User: The target is an ACT domain-containing protein from Sphingobacteriales bacterium 44-61: MKDLTAEVIKKSCAFVLQISDPGDTLRRLAMFFQDRHIIIDNLSMHRFRSGEAMLIIHCQVEKDRVGRTVQLLEELGGIIELEMLK

The starting nanobody, numbered sequentially along its chain, is: QVQLQESGGGLVQAGGSLRLSCAASGITGDIIFIAWYRQTPGKQRERIAIIIIGRGEYYVDSVKGRFTISRDDAKNTMYLQMNSLIPEDTAVYYCNLFTVEGGFAERFWGRGTQVTVSS

This is the structural model for those sequences.
């Protein structure tokens, strides 16, 4: 079976997250993305004086899985705010 | 002191267009992103468009294809071109600036400009 006749459509996504406990939260996020085989194209983290951080992640997510990925991310511990933009 | 001043709001008929501007002054840090938010009474403020410096422009689904965020670096001004407006776009629109200075992130907000789309 060497011919693939179907293409998986992926959406370029920017996740903008405000997170608590940046070290632990970043570890959980890395595991989340690894477990779902989502390749991170770019990641940046910027700390507030409060000790919280803003995390910006660029990746590509299968079109039909974007909603579920956002839903599961919202349940991850240490995420204060999450927005996904395309 | 960073200051953000929105302009260009107003009343427009459905199907029409508006261009919002956000003039920035007093910036002393590195800009990470510039965004437009909107808020209707009784609802949470939502980020609808963002420029992430060095990456590109991103939108929520409800405005993608109709709104365009842009920036004029020479004038320190950000724009939101809004086309094909519908009554659901009625909101107060805010610009937002996210910077890093001295190793710490900061966010700044404008005062907002009202957009009203009549049916």

Model: All structures and binding effects here come from prediction, not from laboratory measurement.

User: What does Y58V in the binder's CDR2 do?

Model: It is predicted to weaken binding. The tyrosine lies against the target's A14, H58, L85 and K86 and hydrogen-bonds to H58, whereas the short valine reaches only L85. The binder's neighboring Y59 also loses its backbone hydrogen bond to the target's K86. The starting sequence remains the working design.

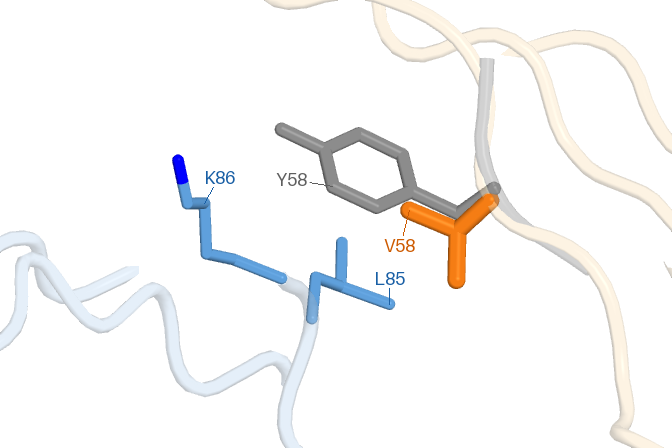
Y58V beside the target's L85 and K86, with the old binder laid onto the new pose, the old side chain gray, the new one orange and target residues blue. Throughout, dashed lines are the polar contacts of just the one model drawn; some don't hold up in repeat predictions, and the text doesn't count them.

User: What about R55H with Y58E, both in CDR2?

Model: The calculation strongly disfavors this candidate. Histidine keeps the arginine's contact with the target's H58 but loses N42. Glutamate, like valine, retains only L85 of the tyrosine's partners. Either mutation could contribute, and neither is kept.

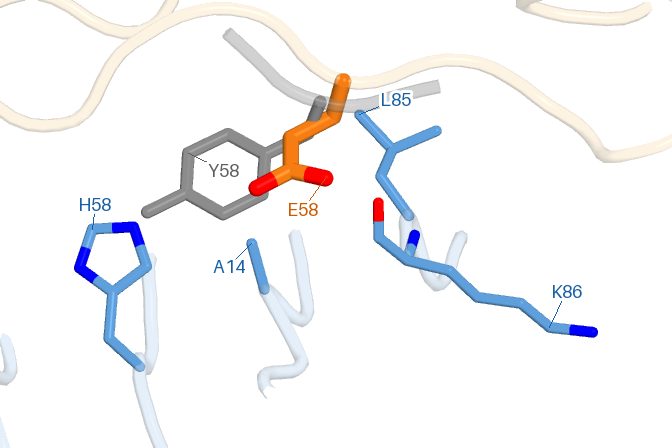
Y58E with the target's A14, H58, L85 and K86.

User: And D30R in CDR1 with R55F?

Model: This pair is favored by the calculation and enters the working design. Position 30 has no steady target contact before or after. F55 meets the target's N42 and H58, as arginine did, and a flat ring may suit that surface better. However, some contacts elsewhere fade, including Y59's backbone bond, so the contacts do not clearly explain the gain, and neither mutation can be credited alone.

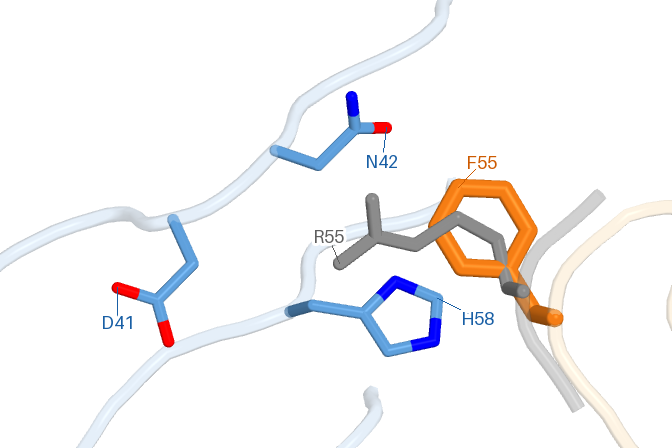
R55F with the target's D41, N42 and H58.

User: How does F33W in CDR1 fare?

Model: It is predicted to strengthen binding. In the working design, phenylalanine only grazes the target's I56, while tryptophan rests against V16, M54 and I56. Its larger ring system probably covers more of this hydrophobic patch on the target's strands. W33 is carried forward.

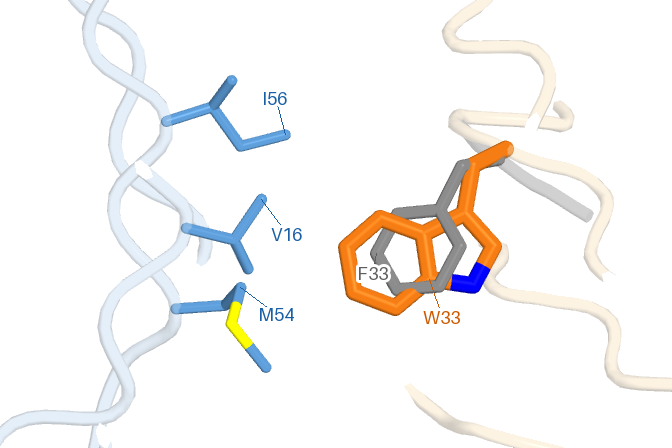
F33W with the target's V16, M54 and I56.

User: What happens with F104R in CDR3?

Model: Binding is predicted to weaken. Phenylalanine lies against the target's F48 and R49. Arginine gives up that packing and puts a positive charge near R49, which probably repels it. F104 stays.

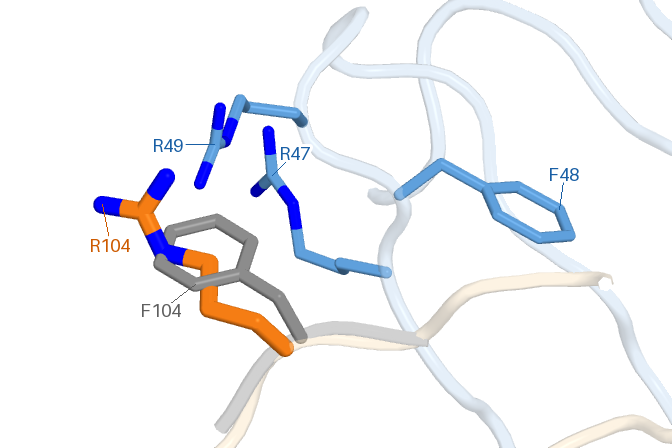
F104R with the target's R47, F48 and R49.

User: And F104Y?

Model: Predicted binding is essentially unchanged. Tyrosine preserves the contacts with the target's F48 and R49, suggesting that the ring does the work and the hydroxyl adds little. The working design keeps F104.

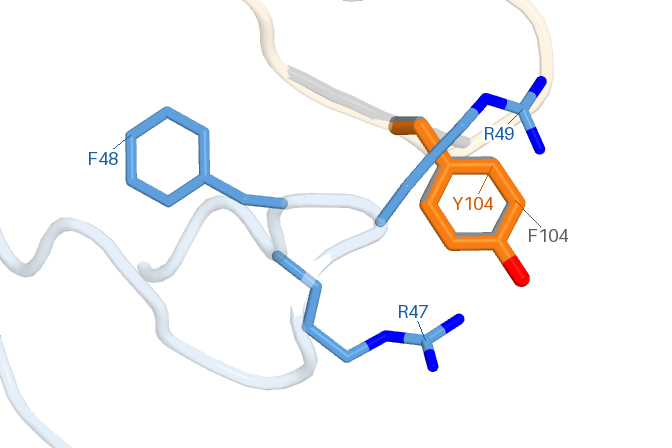
F104Y with the target's R47, F48 and R49.

User: What about Y58F together with F98G in CDR3?

Model: The pair is strongly disfavored by the calculation. F58 still touches the target's A14 and L85 but loses K86 and, lacking a hydroxyl, the hydrogen bond to H58. Glycine removes the ring that sat against the target's H46, F48 and M54. The binder's W33 also trades V16 and I56 for F48, suggesting a rearranged interface. The two effects cannot be separated, and both mutations are dropped.

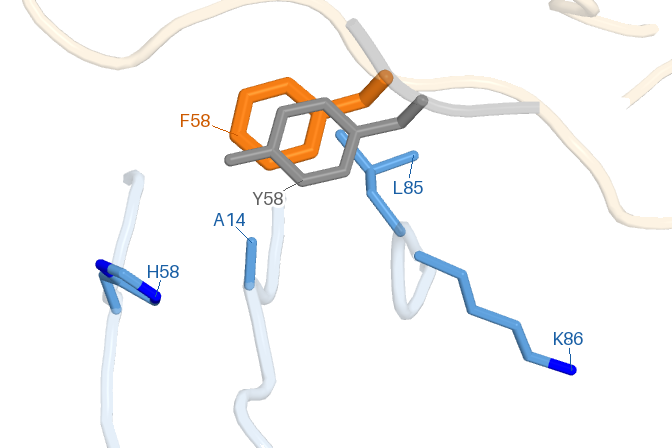
Y58F with the target's A14, H58, L85 and K86.

User: What does R107K in CDR3 do?

Model: The calculation is about neutral on it. Arginine hydrogen-bonds to the target's Q18 and leans on F48, while lysine only brushes F48 and M54. Since losing the hydrogen bond makes little difference, it is probably worth little. R107 remains in the working design.

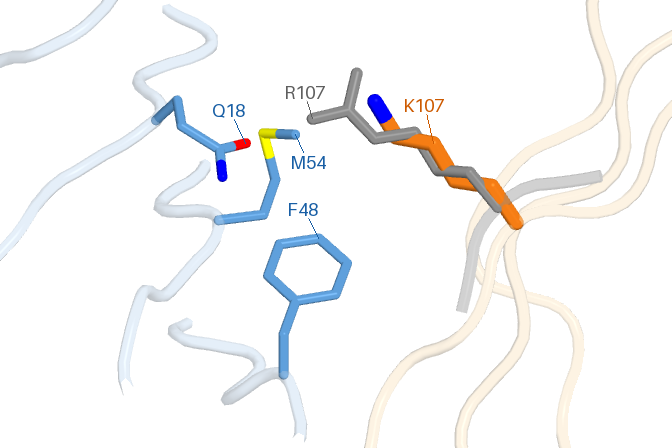
R107K with the target's Q18, F48 and M54.

User: How about I50N in CDR2?

Model: It is disfavored by the calculation. Isoleucine sits against the target's L85, which asparagine hardly reaches, and a polar amide is probably a poor partner for leucine. The binder's W33 and R47 pick up contact with L85, but W33 loses I56 and R107 loses F48. I50 is retained.

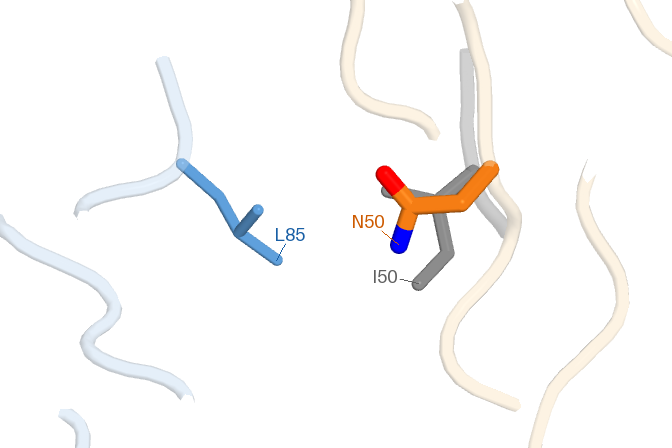
I50N with the target's L85.

User: And Y58I combined with F104Q?

Model: This candidate is predicted to weaken binding greatly. It yields no reliable bound arrangement, so its new contacts cannot be read. It removes two rings, one from the target's A14, H58, L85 and K86 and the other from F48 and R49. That plausibly costs two anchors, though the share of each is unknown. Neither mutation is kept.

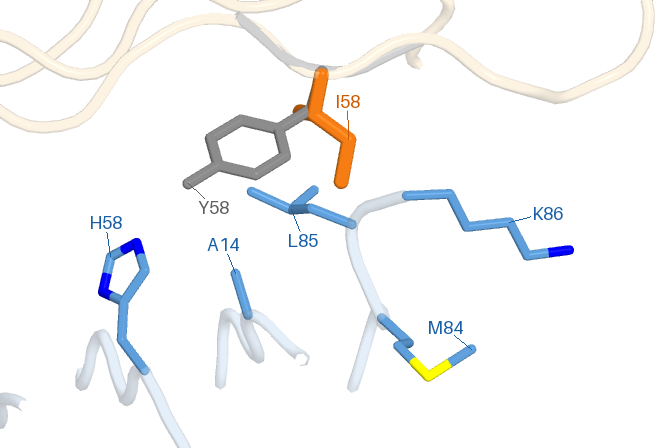
Y58I, with the variant laid onto the earlier design's pose, beside the target's A14, H58, M84, L85 and K86.

User: What about F55P?

Model: The calculation strongly disfavors it. Proline still touches the target's H58 but loses N42. It has less reach than phenylalanine, and its constrained backbone may also distort CDR2. F55 stays.

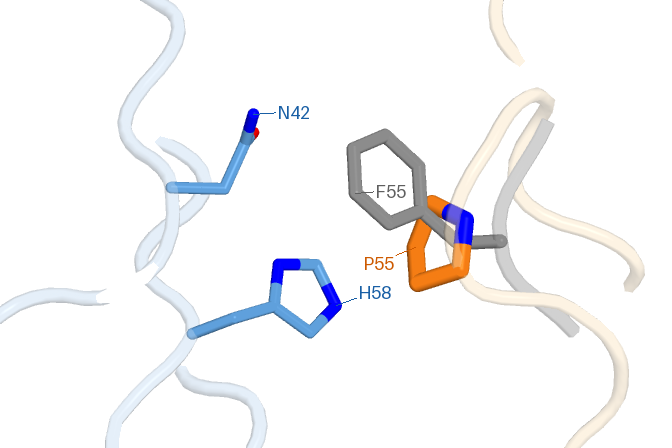
F55P with the target's N42 and H58.

User: How does R107L fare?

Model: It is predicted to strengthen binding and joins the working design. Leucine gives up the hydrogen bond to the target's Q18 and keeps the contact with F48. Given that lysine and arginine fare alike, an uncharged, hydrophobic side chain seems to suit this aromatic neighbor better than a positive one.

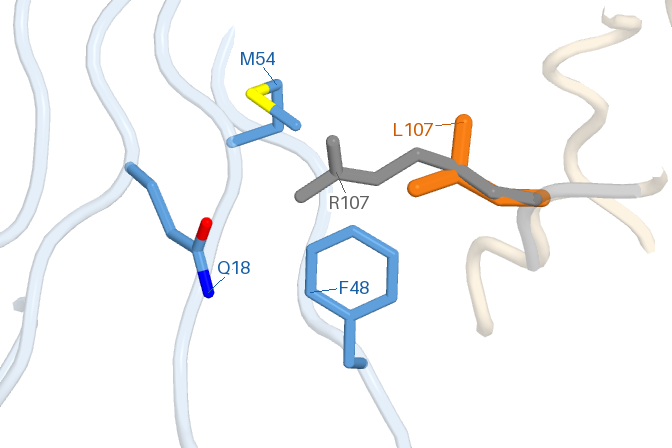
R107L with the target's Q18, F48 and M54.

User: And F98Y?

Model: Weaker binding is predicted. Of phenylalanine's target partners, H46, F48 and M54, tyrosine keeps only M54, and the binder's I32 also loses H46. A salt bridge appears between the binder's E106 and the target's R49 but does not make up the difference. The site may be too snug or nonpolar for a hydroxyl, so F98 is kept.

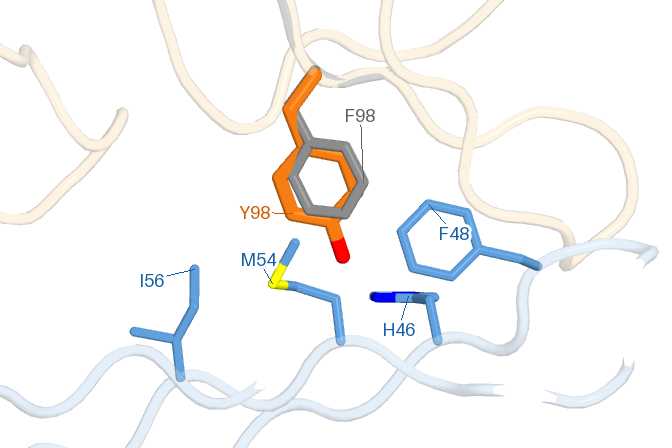
F98Y with the target's H46, F48, M54 and I56.

User: What happens with I52R and F55P together in CDR2?

Model: They are strongly disfavored by the calculation. Position 52 loses the target's L85 and position 55 loses N42 and H58, leaving neither with a steady contact, although the binder's R47 and Y58 gain some. F55P alone already carries a large predicted penalty, so this says little about arginine at 52. Both are discarded.

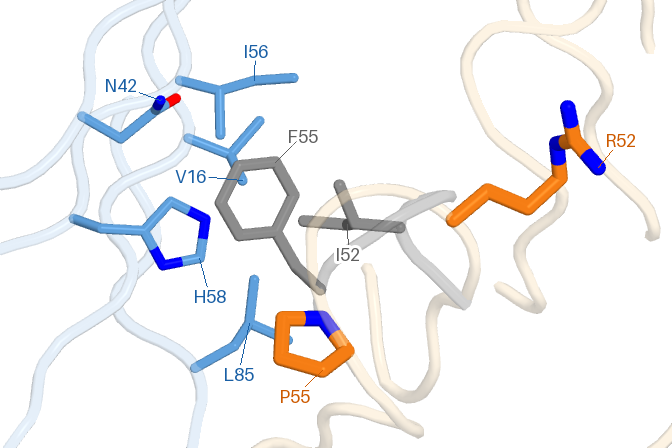
I52R and F55P with the target's V16, N42, I56, H58 and L85.

User: What does W33D do?

Model: It is predicted to weaken binding sharply, and no dependable pose emerges. Tryptophan covers the target's V16, M54 and I56, and a small, charged aspartate is probably ill suited to that nonpolar surface. W33 stays.

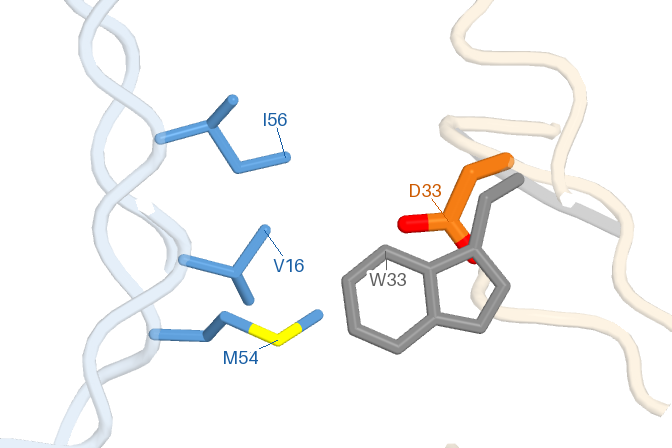
W33D with the target's V16, M54 and I56.

User: And W33L?

Model: The calculation strongly disfavors this one too. Leucine loses the target's V16 and only skims M54 and I56, while the binder's I52 gains contact with I56. Hydrophobic character alone appears insufficient, and the working design is unchanged.

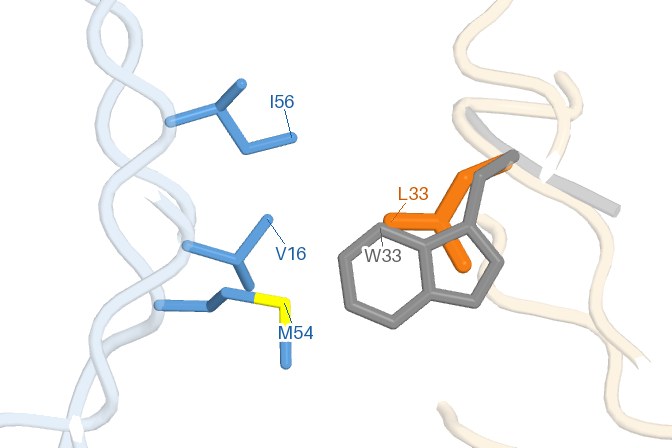
W33L with the target's V16, M54 and I56.

User: What about W33V?

Model: Binding is predicted to be much weaker. Valine keeps just a faint contact with the target's I56, which the binder's I52 again picks up. Together with phenylalanine, leucine and aspartate, this suggests that the site needs tryptophan's breadth. W33 is retained.

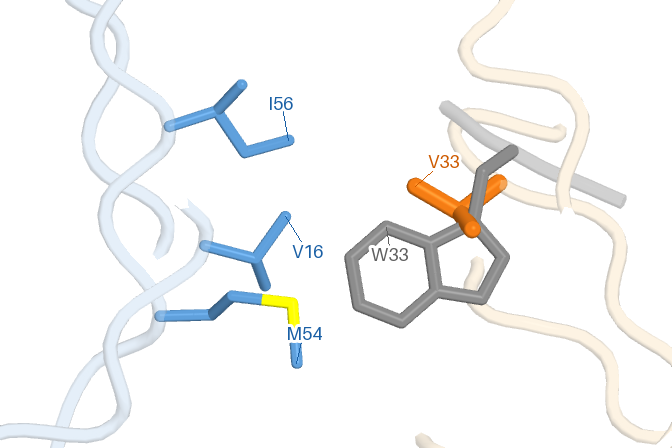
W33V with the target's V16, M54 and I56.

User: Which design is best overall?

Model: The one carrying D30R, F33W, R55F and R107L. It is predicted to bind much more strongly than the start, with a confidently modelled interface. Its sequence is: QVQLQESGGGLVQAGGSLRLSCAASGITGRIIWIAWYRQTPGKQRERIAIIIIGFGEYYVDSVKGRFTISRDDAKNTMYLQMNSLIPEDTAVYYCNLFTVEGGFAELFWGRGTQVTVSS

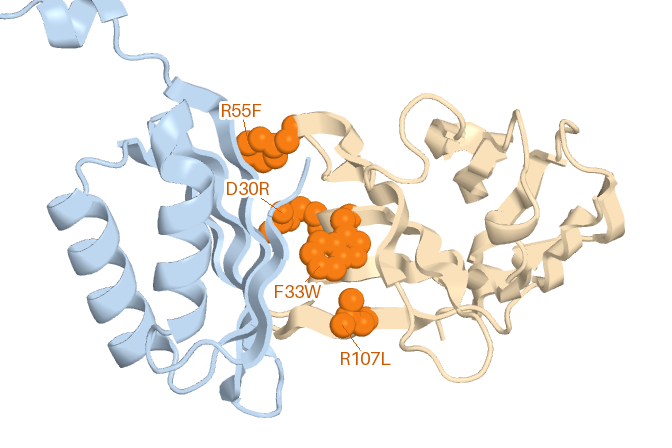
The whole final complex, with the target pale blue, the binder pale orange and side chains that differ from the start as orange spheres.

User: What does this target want from a binder?

Model: The predictions favor broad aromatic and hydrophobic coverage of its strands and adjoining loops. On the binder, that means tryptophan at 33 over the target's V16, M54 and I56, and phenylalanine at 98 against H46, F48 and M54. Around the target's F48, they favor leucine at 107 and phenylalanine or tyrosine at 104. In CDR2, they favor isoleucine at 50 against the target's L85, phenylalanine at 55 against N42 and H58, and tyrosine at 58, which both packs and hydrogen-bonds.

The final model also has salt bridges from the binder's R47 and D61 to the target's E83 and K86, respectively, and a backbone hydrogen bond from the binder's A105 to the target's R47, though none is probed directly.

The predictions argue against smaller side chains at binder positions 33 and 58, asparagine at 50, proline at 55, an added hydroxyl at 98, and a positive charge at 104 beside the target's R49.